# Substitutions in a minibinder against a Virgibacillus glyoxalase-family protein

Target sequence: MAFYYEKLDHVQLTAPKDEEQTAKAIYVHVLGFKEMNKPENLQKNGGIWLQSGDVHIHICVEEPFVPARKAHPAIYVKHLDELKQYLQDHDVAYLEDERWPNYKRFYVSDPFGNRLEFLEKS

Starting 88-residue binder: MEKLRRISNFPYREVSGFNATLEEDDEALYVVVTIKDDDEAFDAFEVLRRAVATLFAHPELGDVNRRGYSITLRDDKVIFTALKRALQ

In silico complex, binder last:
Amino acid sequence: MAFYYEKLDHVQLTAPKDEEQTAKAIYVHVLGFKEMNKPENLQKNGGIWLQSGDVHIHICVEEPFVPARKAHPAIYVKHLDELKQYLQDHDVAYLEDERWPNYKRFYVSDPFGNRLEFLEKS
Amino acid sequence: MEKLRRISNFPYREVSGFNATLEEDDEALYVVVTIKDDDEAFDAFEVLRRAVATLFAHPELGDVNRRGYSITLRDDKVIFTALKRALQ
């Protein structure tokens, strides 16, 4: 083939209109993502672009907003136990999932109801 | 959960829509929710995480460490675990 898939460039999640500060509260101030500049022509659409290392999340406005019931990103994390302790220290609830052998993983719900999975190979 | 000593039905309003029991061993108290699928598992998680303060106020949870809880999905169960104060 003359092409190949290189990487997942970003994951898009949605949020209600006018909730950028709510998104920053969890993604920037707790989870440690950096807010990225959007292209000027996209700024009026609302939402926020987030980055941590090679992990890119775009949160866009969806109206009416309904969170996906099952669809979610899974983010591989080095030192996942440290993230778990950090979330506990910041009163962020998480659901540990012990059903996958050879992986540690847990889920967090953002304020909008988006599911985030964090995992590391044991 | 191989050390559970007692089981009781759990009349908490917060988990009343689920098949839930209160279980206990020497280390912790557990609210154990039996679920049939992932949809129920995550529904139970959302209820439990929002009800943490109310759950710690319930008389049957007694002398537990209010800072040391976890919520775990294992097999067909979602388990809220509260460590006893003797482990603090």
């Amino acid at each position: 083939m003359a092409f190949y898939y290189e990487k997942l460039d970003h994951v898009q999640l949605t949020a209600p209109k006018d909730e950028e500060q709510t998104a920053k509260a969890i993604y920037v101030h707790v989870l440690g993502f950096k807010e990225m500049n959007k292209p000027e022509n996209l700024q009026k659409n609302g939402g926020i672009w987030l980055q941590s290392g090679d992990v890119h999340i775009h949160i866009c406005v969806e109206e009416p907003f309904v969170p996906a019931r099952k669809a979610h990103p899974a983010i591989y994390v080095k030192h996942l136990d440290e993230l778990k302790q950090y979330l506990q220290d910041h009163d962020v609830a998480y659901l540990e999932d012990e059903r996958w052998p050879n992986y540690k993983r847990f889920y967090v719900s953002d304020p909008f109801g988006n599911r985030l999975e964090f995992l590391e190979k044991s | 959960m191989e050390k559970l000593r007692r089981i009781s039905n759990f009349p908490y309003r917060e988990v009343s829509g689920f098949n839930a029991t209160l279980e206990e061993d020497d280390e912790a108290l557990y609210v154990v929710v039996t679920i049939k699928d992932d949809d129920e598992a995550f529904d139970a998680f959302e209820v439990l995480r929002r009800a943490v303060a109310t759950l710690f106020a319930h008389p049957e949870l007694g002398d537990v460490n209010r800072r040391g809880y976890s919520i775990t999905l294992r097999d067909d169960k979602v388990i809220f675990t509260a460590l006893k104060r003797a482990l603090q």

The target is a Virgibacillus protein of the glyoxalase/bleomycin resistance protein/dioxygenase superfamily. The site centres on its strand residues L95, E96 and D97, with Y107, S109 and R115 nearby. Binder strand 3 pairs with this stretch, while helix 2 lies across it and reaches the target's R69 and K70.

All structures and binding effects here are computed, not measured. Each design modifies the reference, meaning the best design so far, and is compared with it.

## F56L/T72I/D75G

F56L/T72I/D75G strengthens predicted binding and becomes the reference. On strand 3, I72 keeps threonine's contact with target E98 and also packs against E96. Position 56 (helix 2) has no steady contact before or after, and loop position 75 still only grazes target R99. Binder R66 gains a salt bridge to target D91 and replaces R67 in hydrogen bonding to target Q88. No single substitution can be credited.

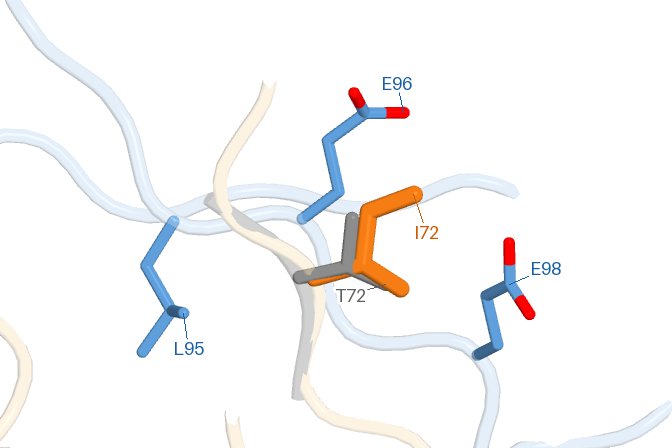
T72I beside target L95, E96 and E98, with the old side chain gray, the new one orange and target residues blue. In every panel, a dashed line is a polar contact in that particular model; the text goes by what most predictions agree on, which may be fewer bonds.

## Y69S

With Y69S, predicted affinity falls sharply. The strand 3 tyrosine packs against target Q88 and forms a backbone hydrogen bond with it, whereas the serine variant cannot be placed reliably. The ring may support this edge of the interface or the binder's own fold.

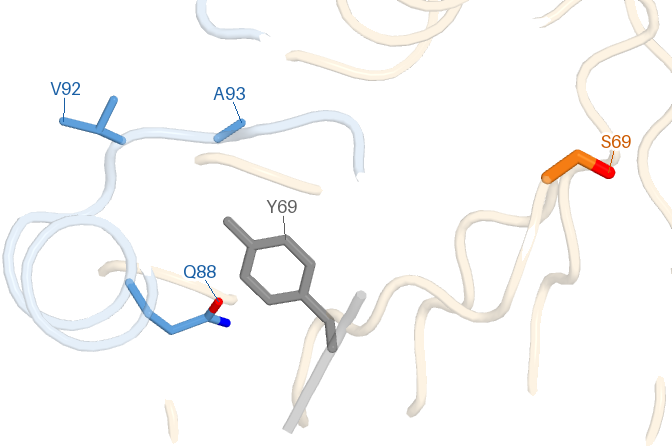
Y69S laid onto the earlier pose, near target Q88, V92 and A93.

## F42D

F42D ranks far lower. The helix 2 phenylalanine packs against target L95, Y107 and R115. Aspartate trades this for salt bridges to target K70 and R115, and binder E46 loses its hydrogen bond to target S109. Charge pairing apparently cannot replace a ring covering nonpolar surface.

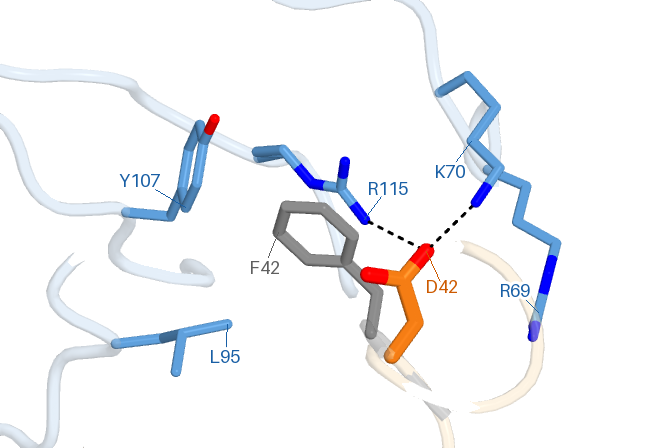
F42D among target K70, L95, Y107 and R115.

## D38F/F42A/L73I

By the model, D38F/F42A/L73I is far less likely to bind. No dependable pose emerges. The substitutions remove the helix 2 salt bridge to target R99, strip away the F42 ring and reshape the strand 3 leucine lying on target L95, D97 and R99. Losing the ring is a plausible cause, but it is not isolated.

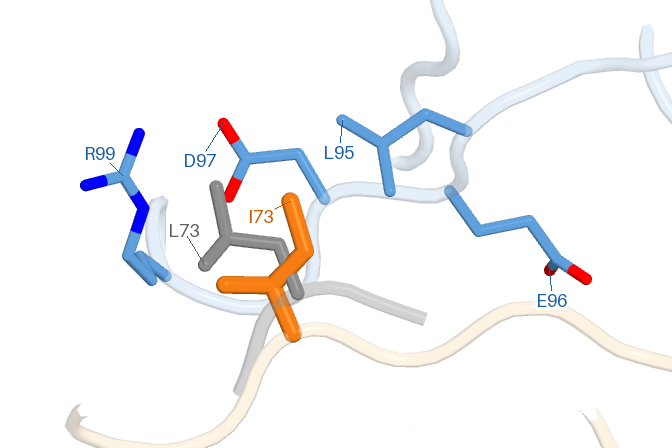
L73I laid onto the earlier pose, near target L95, D97 and R99.

## L73F

Predicted binding is weaker with L73F. Phenylalanine preserves the backbone hydrogen bonds to target E96 and E98 and the packing on L95 and R99, but loses contact with D97. Leucine's shape seems to fit this space better than a flat ring.

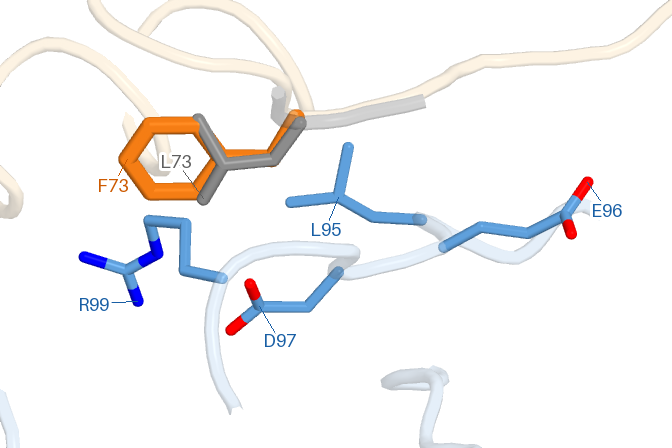
L73F beside target L95, D97 and R99.

## R66P/I71L/L73F

R66P/I71L/L73F ranks much lower. Its placement is uncertain, so no new contacts can be assigned. Proline removes the arginine that pairs with target D91 and may distort helix 3, adding to the already unfavorable L73F. The effect of I71L, at a strand position facing target L95, cannot be separated.

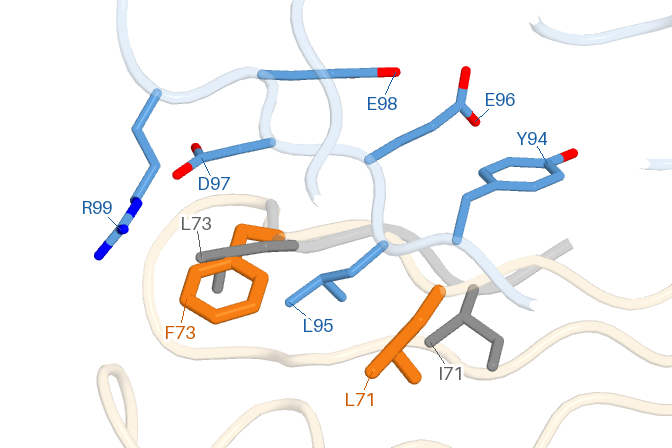
L73F and I71L along target Y94 to R99.

## I72T/G75D/L83R

I72T/G75D/L83R leaves predicted affinity essentially unchanged, and the reference stays. T72 touches target E98 but no longer E96, D75 skims R99, and position 83 on strand 4 remains without steady contact. Because this design undoes T72I and D75G at little cost, F56L may explain the earlier gain, although L83R clouds the comparison.

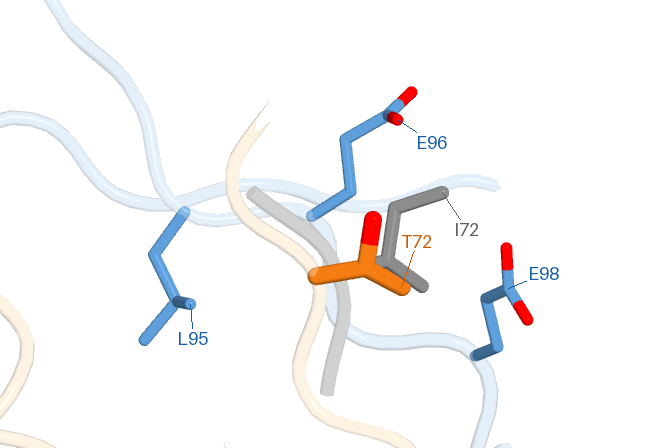
I72T beside target L95, E96 and E98.

## F42L/R49Q/V78I

Predicted binding is much weaker for F42L/R49Q/V78I. L42 contacts target R69, K70 and R115, leaving L95 and Y107, and the bond from binder E46 to target S109 disappears again. On helix 2, Q49 only brushes target A93, where arginine packed. Position 78 on strand 4 stays marginal to target L95. The lost aromatic packing is a likely contributor.

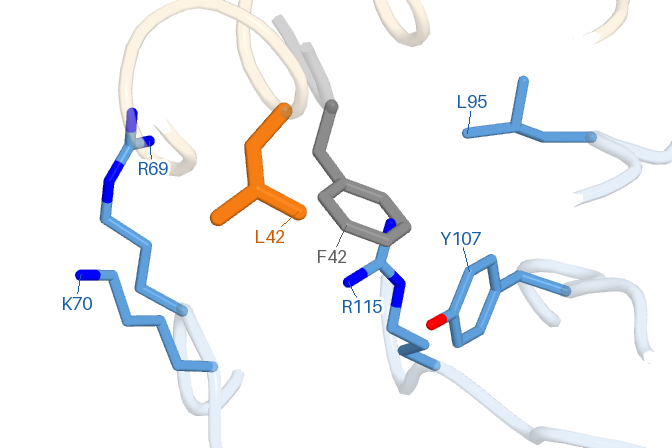
F42L among target R69, K70, L95, Y107 and R115.

## D39S/F42L/R67E

D39S/F42L/R67E also ranks far lower. Here L42 retains target L95 and R115 but misses Y107. S39 on helix 2 exchanges a salt bridge with target K70 for hydrogen bonds to R69, while E67 on helix 3 loses arginine's salt bridge to target D89. F42L is shared with the previous design, which suggests that hydrophobicity alone is insufficient there.

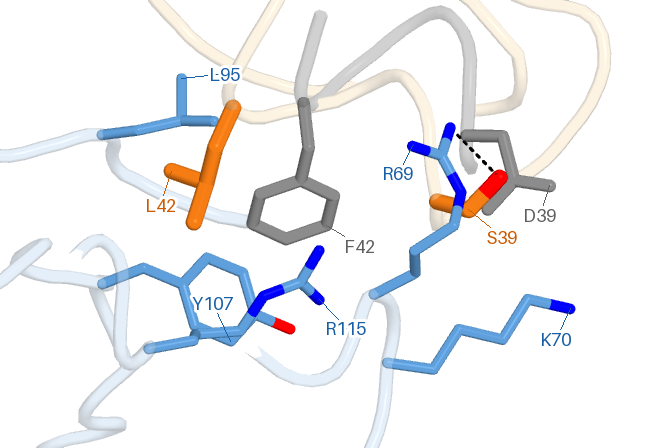
F42L and D39S near target R69, K70, L95, Y107 and R115.

## I71V/R74M

Predicted affinity drops steeply with I71V/R74M. V71 still packs on target L95 and pairs with the E96 backbone, but neutral M74 cannot form arginine's salt bridge with target E98. Neighboring binder residues I72 and L73 also lose packing on target E98 and D97, respectively. The missing charge, the smaller valine or both may loosen strand 3.

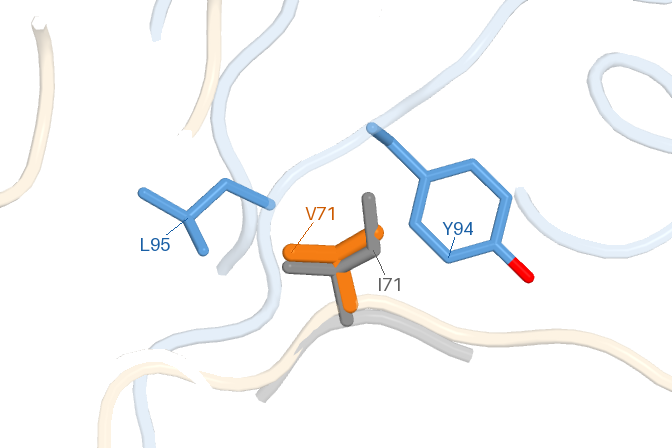
I71V beside target Y94 and L95.

## D38E/D39Y

D38E/D39Y ranks about level with the reference and is not retained. Y39 packs on target R69 and K70, giving up aspartate's salt bridge to K70. The longer E38 reaches K70 while keeping R99, which may compensate.

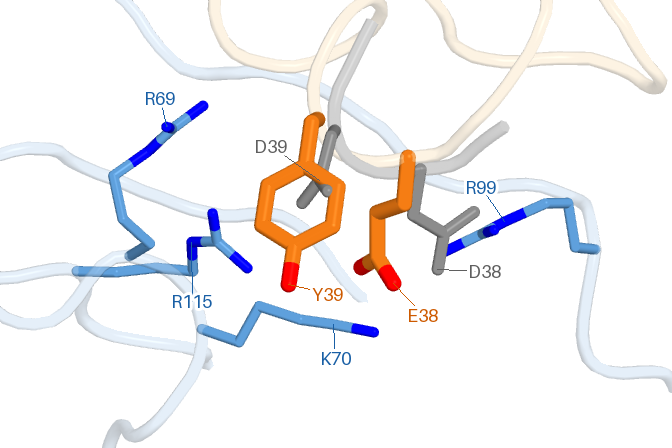
D38E and D39Y near target R69, K70, R99 and R115.

## D38N

D38N is about as likely to bind as the reference, by the model, and is not adopted. A hydrogen bond replaces the salt bridge to target R99, suggesting that a polar group suffices without a charge.

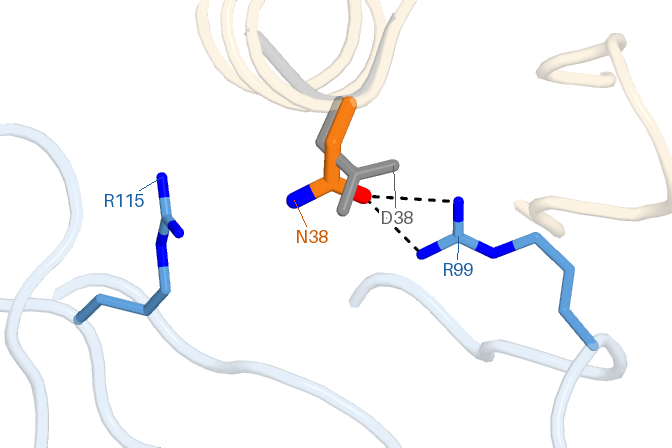
D38N near target R99 and R115.

## N65L/I71L

Predicted affinity rises with N65L/I71L, making it the new reference. L71 keeps isoleucine's packing on target L95 and backbone bond to E96, and position 65 on helix 3 has no steady target contact in either form. Binder F45 and R49 leave target A93, with R49 moving onto S109. These contacts do not readily explain the gain.

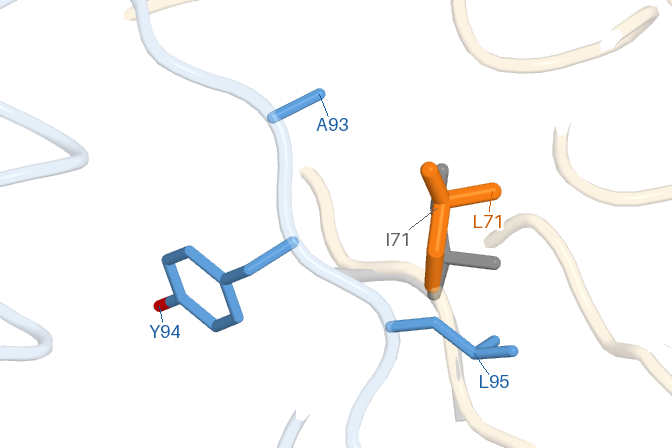
I71L beside target A93, Y94 and L95.

## L73P

L73P makes predicted binding far weaker, and the model finds no reliable arrangement. Leucine's backbone here pairs with target E96 and E98. Proline lacks an amide hydrogen and fits poorly in strands, so it probably disrupts that pairing as well as the side-chain packing.

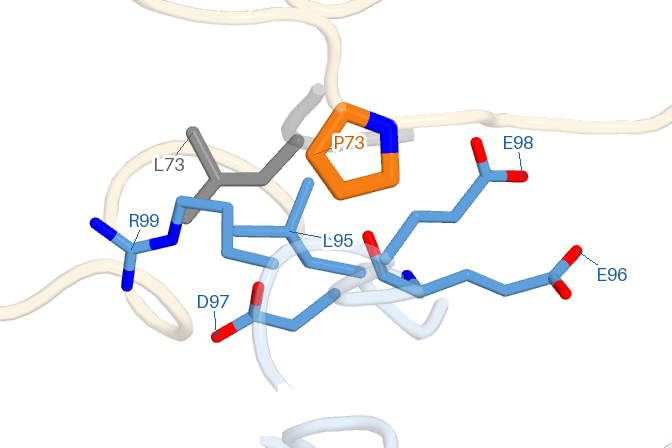
L73P laid onto the earlier pose, along target L95 to R99.

## F42Y/Y69F

The F42Y/Y69F design ranks much lower. Y42 hydrogen bonds to target Y107 and still packs on Y107 and R115, but loses L95. Binder position 69, only lightly touching target Q88, V92 and A93 beforehand, now grazes just Q88. The added hydroxyl may displace ring 42, although removing the hydroxyl at 69 could also matter.

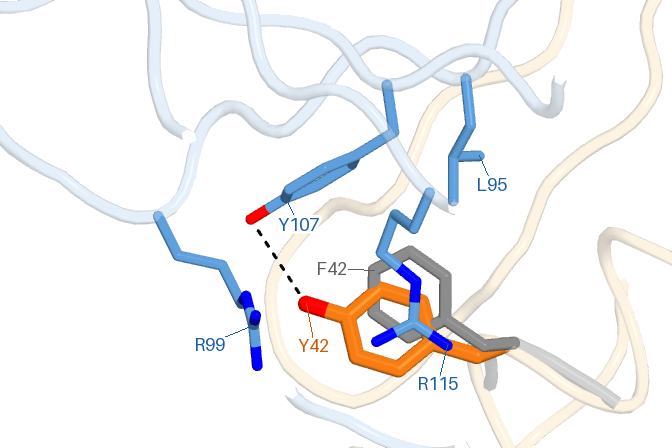
F42Y among target L95, R99, Y107 and R115.

## V15L

V15L ranks higher and is carried forward. Neither valine nor leucine at this helix 1 position contacts the target steadily. The effect may be indirect, perhaps through leucine's greater helix propensity or better internal packing.

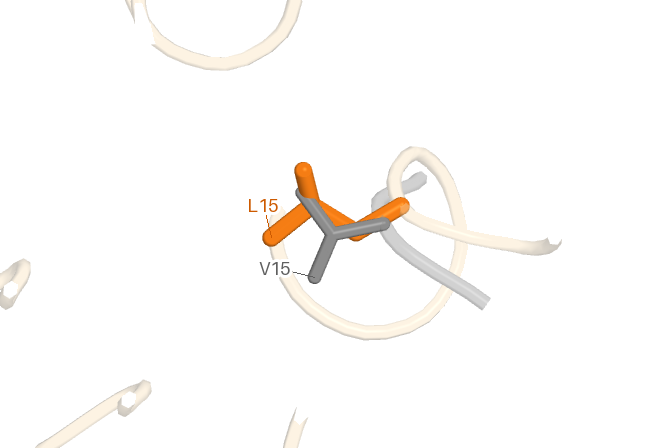
V15L, with no target residue close enough to be drawn.

## D38W/I72M

With D38W/I72M, the model considers binding much less likely. W38 replaces the salt bridge to target R99 with packing on R99 and Y107, and M72 adds target E96 to isoleucine's contact with E98. Since glutamate and asparagine are tolerated at 38, a bulky ring may be unsuitable there, though methionine could share responsibility.

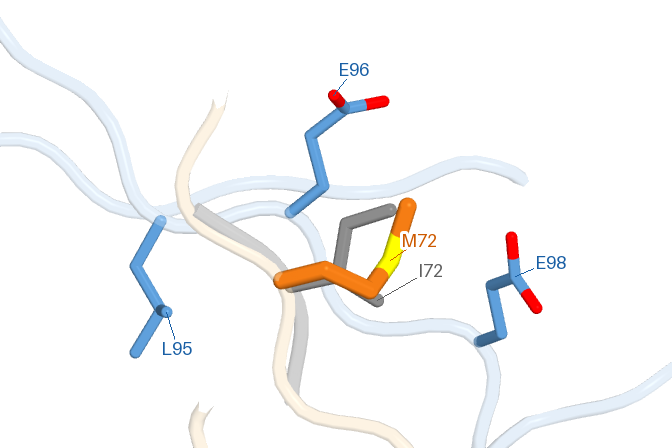
I72M beside target L95, E96 and E98.

## L71I

Predicted binding barely changes with L71I, so the reference keeps leucine. Both isomers pack on target L95 and pair with the E96 backbone. Their equivalence points to N65L as the likelier source of the N65L/I71L gain.

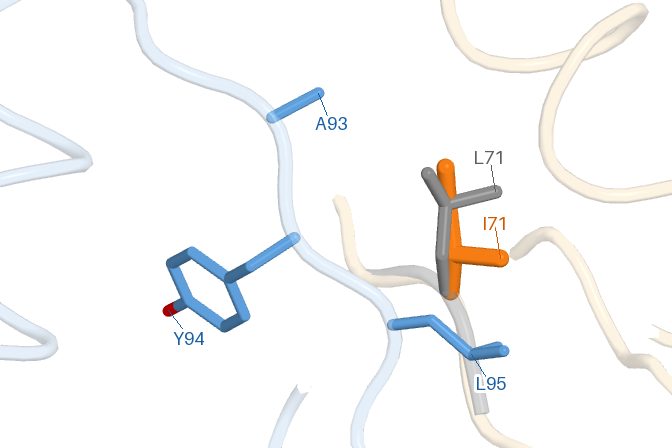
L71I beside target A93, Y94 and L95.

## F45L

Predicted affinity falls markedly with F45L. The helix 2 phenylalanine spans target Y94 and L95, whereas leucine reaches only L95. Binder F42 also loses its contact with target L95, suggesting that the rings work together to cover this patch.

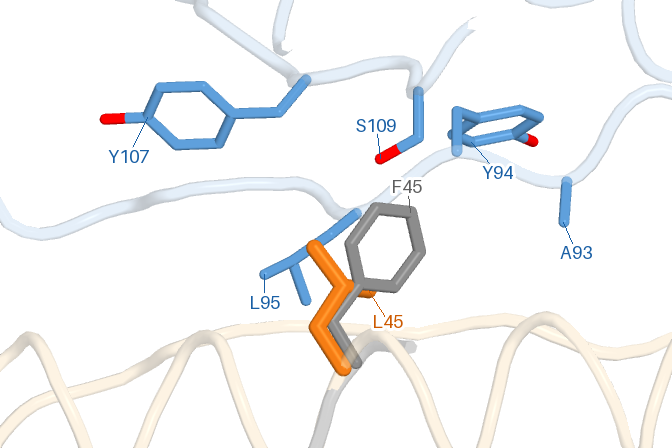
F45L near target A93, Y94, L95 and Y107.

## Final design

The best design carries V15L/F56L/N65L/I71L/T72I/D75G and ranks far above the start. Its predicted interface is confident, preserves the original central contacts and includes L56 packing on target D91.

Final sequence: MEKLRRISNFPYRELSGFNATLEEDDEALYVVVTIKDDDEAFDAFEVLRRAVATLLAHPELGDVLRRGYSLILRGDKVIFTALKRALQ

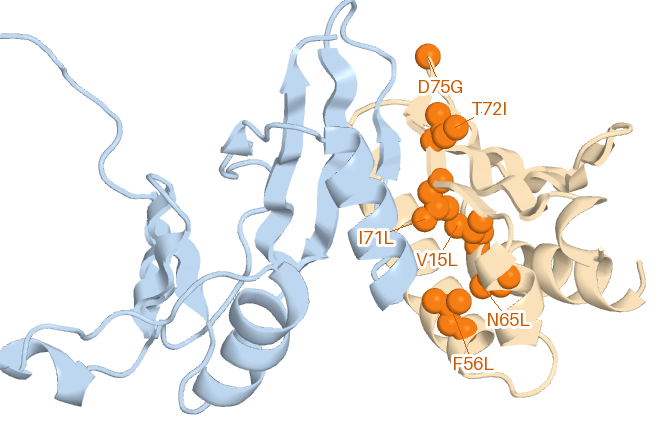
The final complex, with the target pale blue, the binder pale orange and side chains that differ from the start shown as orange spheres.

## What the target wants from a binder

The predictions favor a hydrophobic cluster around target L95: phenylalanines at binder positions 42 and 45, leucine or isoleucine at 71, and leucine at 73. They also favor a regular strand 3 backbone paired with target E96 and E98, and tyrosine at binder position 69.

Around this core, the best design keeps R74 against target E98, R66 against D91, E46 against S109, and acidic residues facing the target's R69, K70 and R99. Apart from D38, whose charge appears dispensable, these are not tested individually. Leucine at binder position 15, and possibly at 56 and 65, seems to help, perhaps through the binder's own structure.

The predictions argue against replacing either central phenylalanine, placing proline or phenylalanine at 73, or shrinking 69 to serine. Large aromatics at 38 and loss of the charge at 74 are also suspect, though both appear only alongside other substitutions.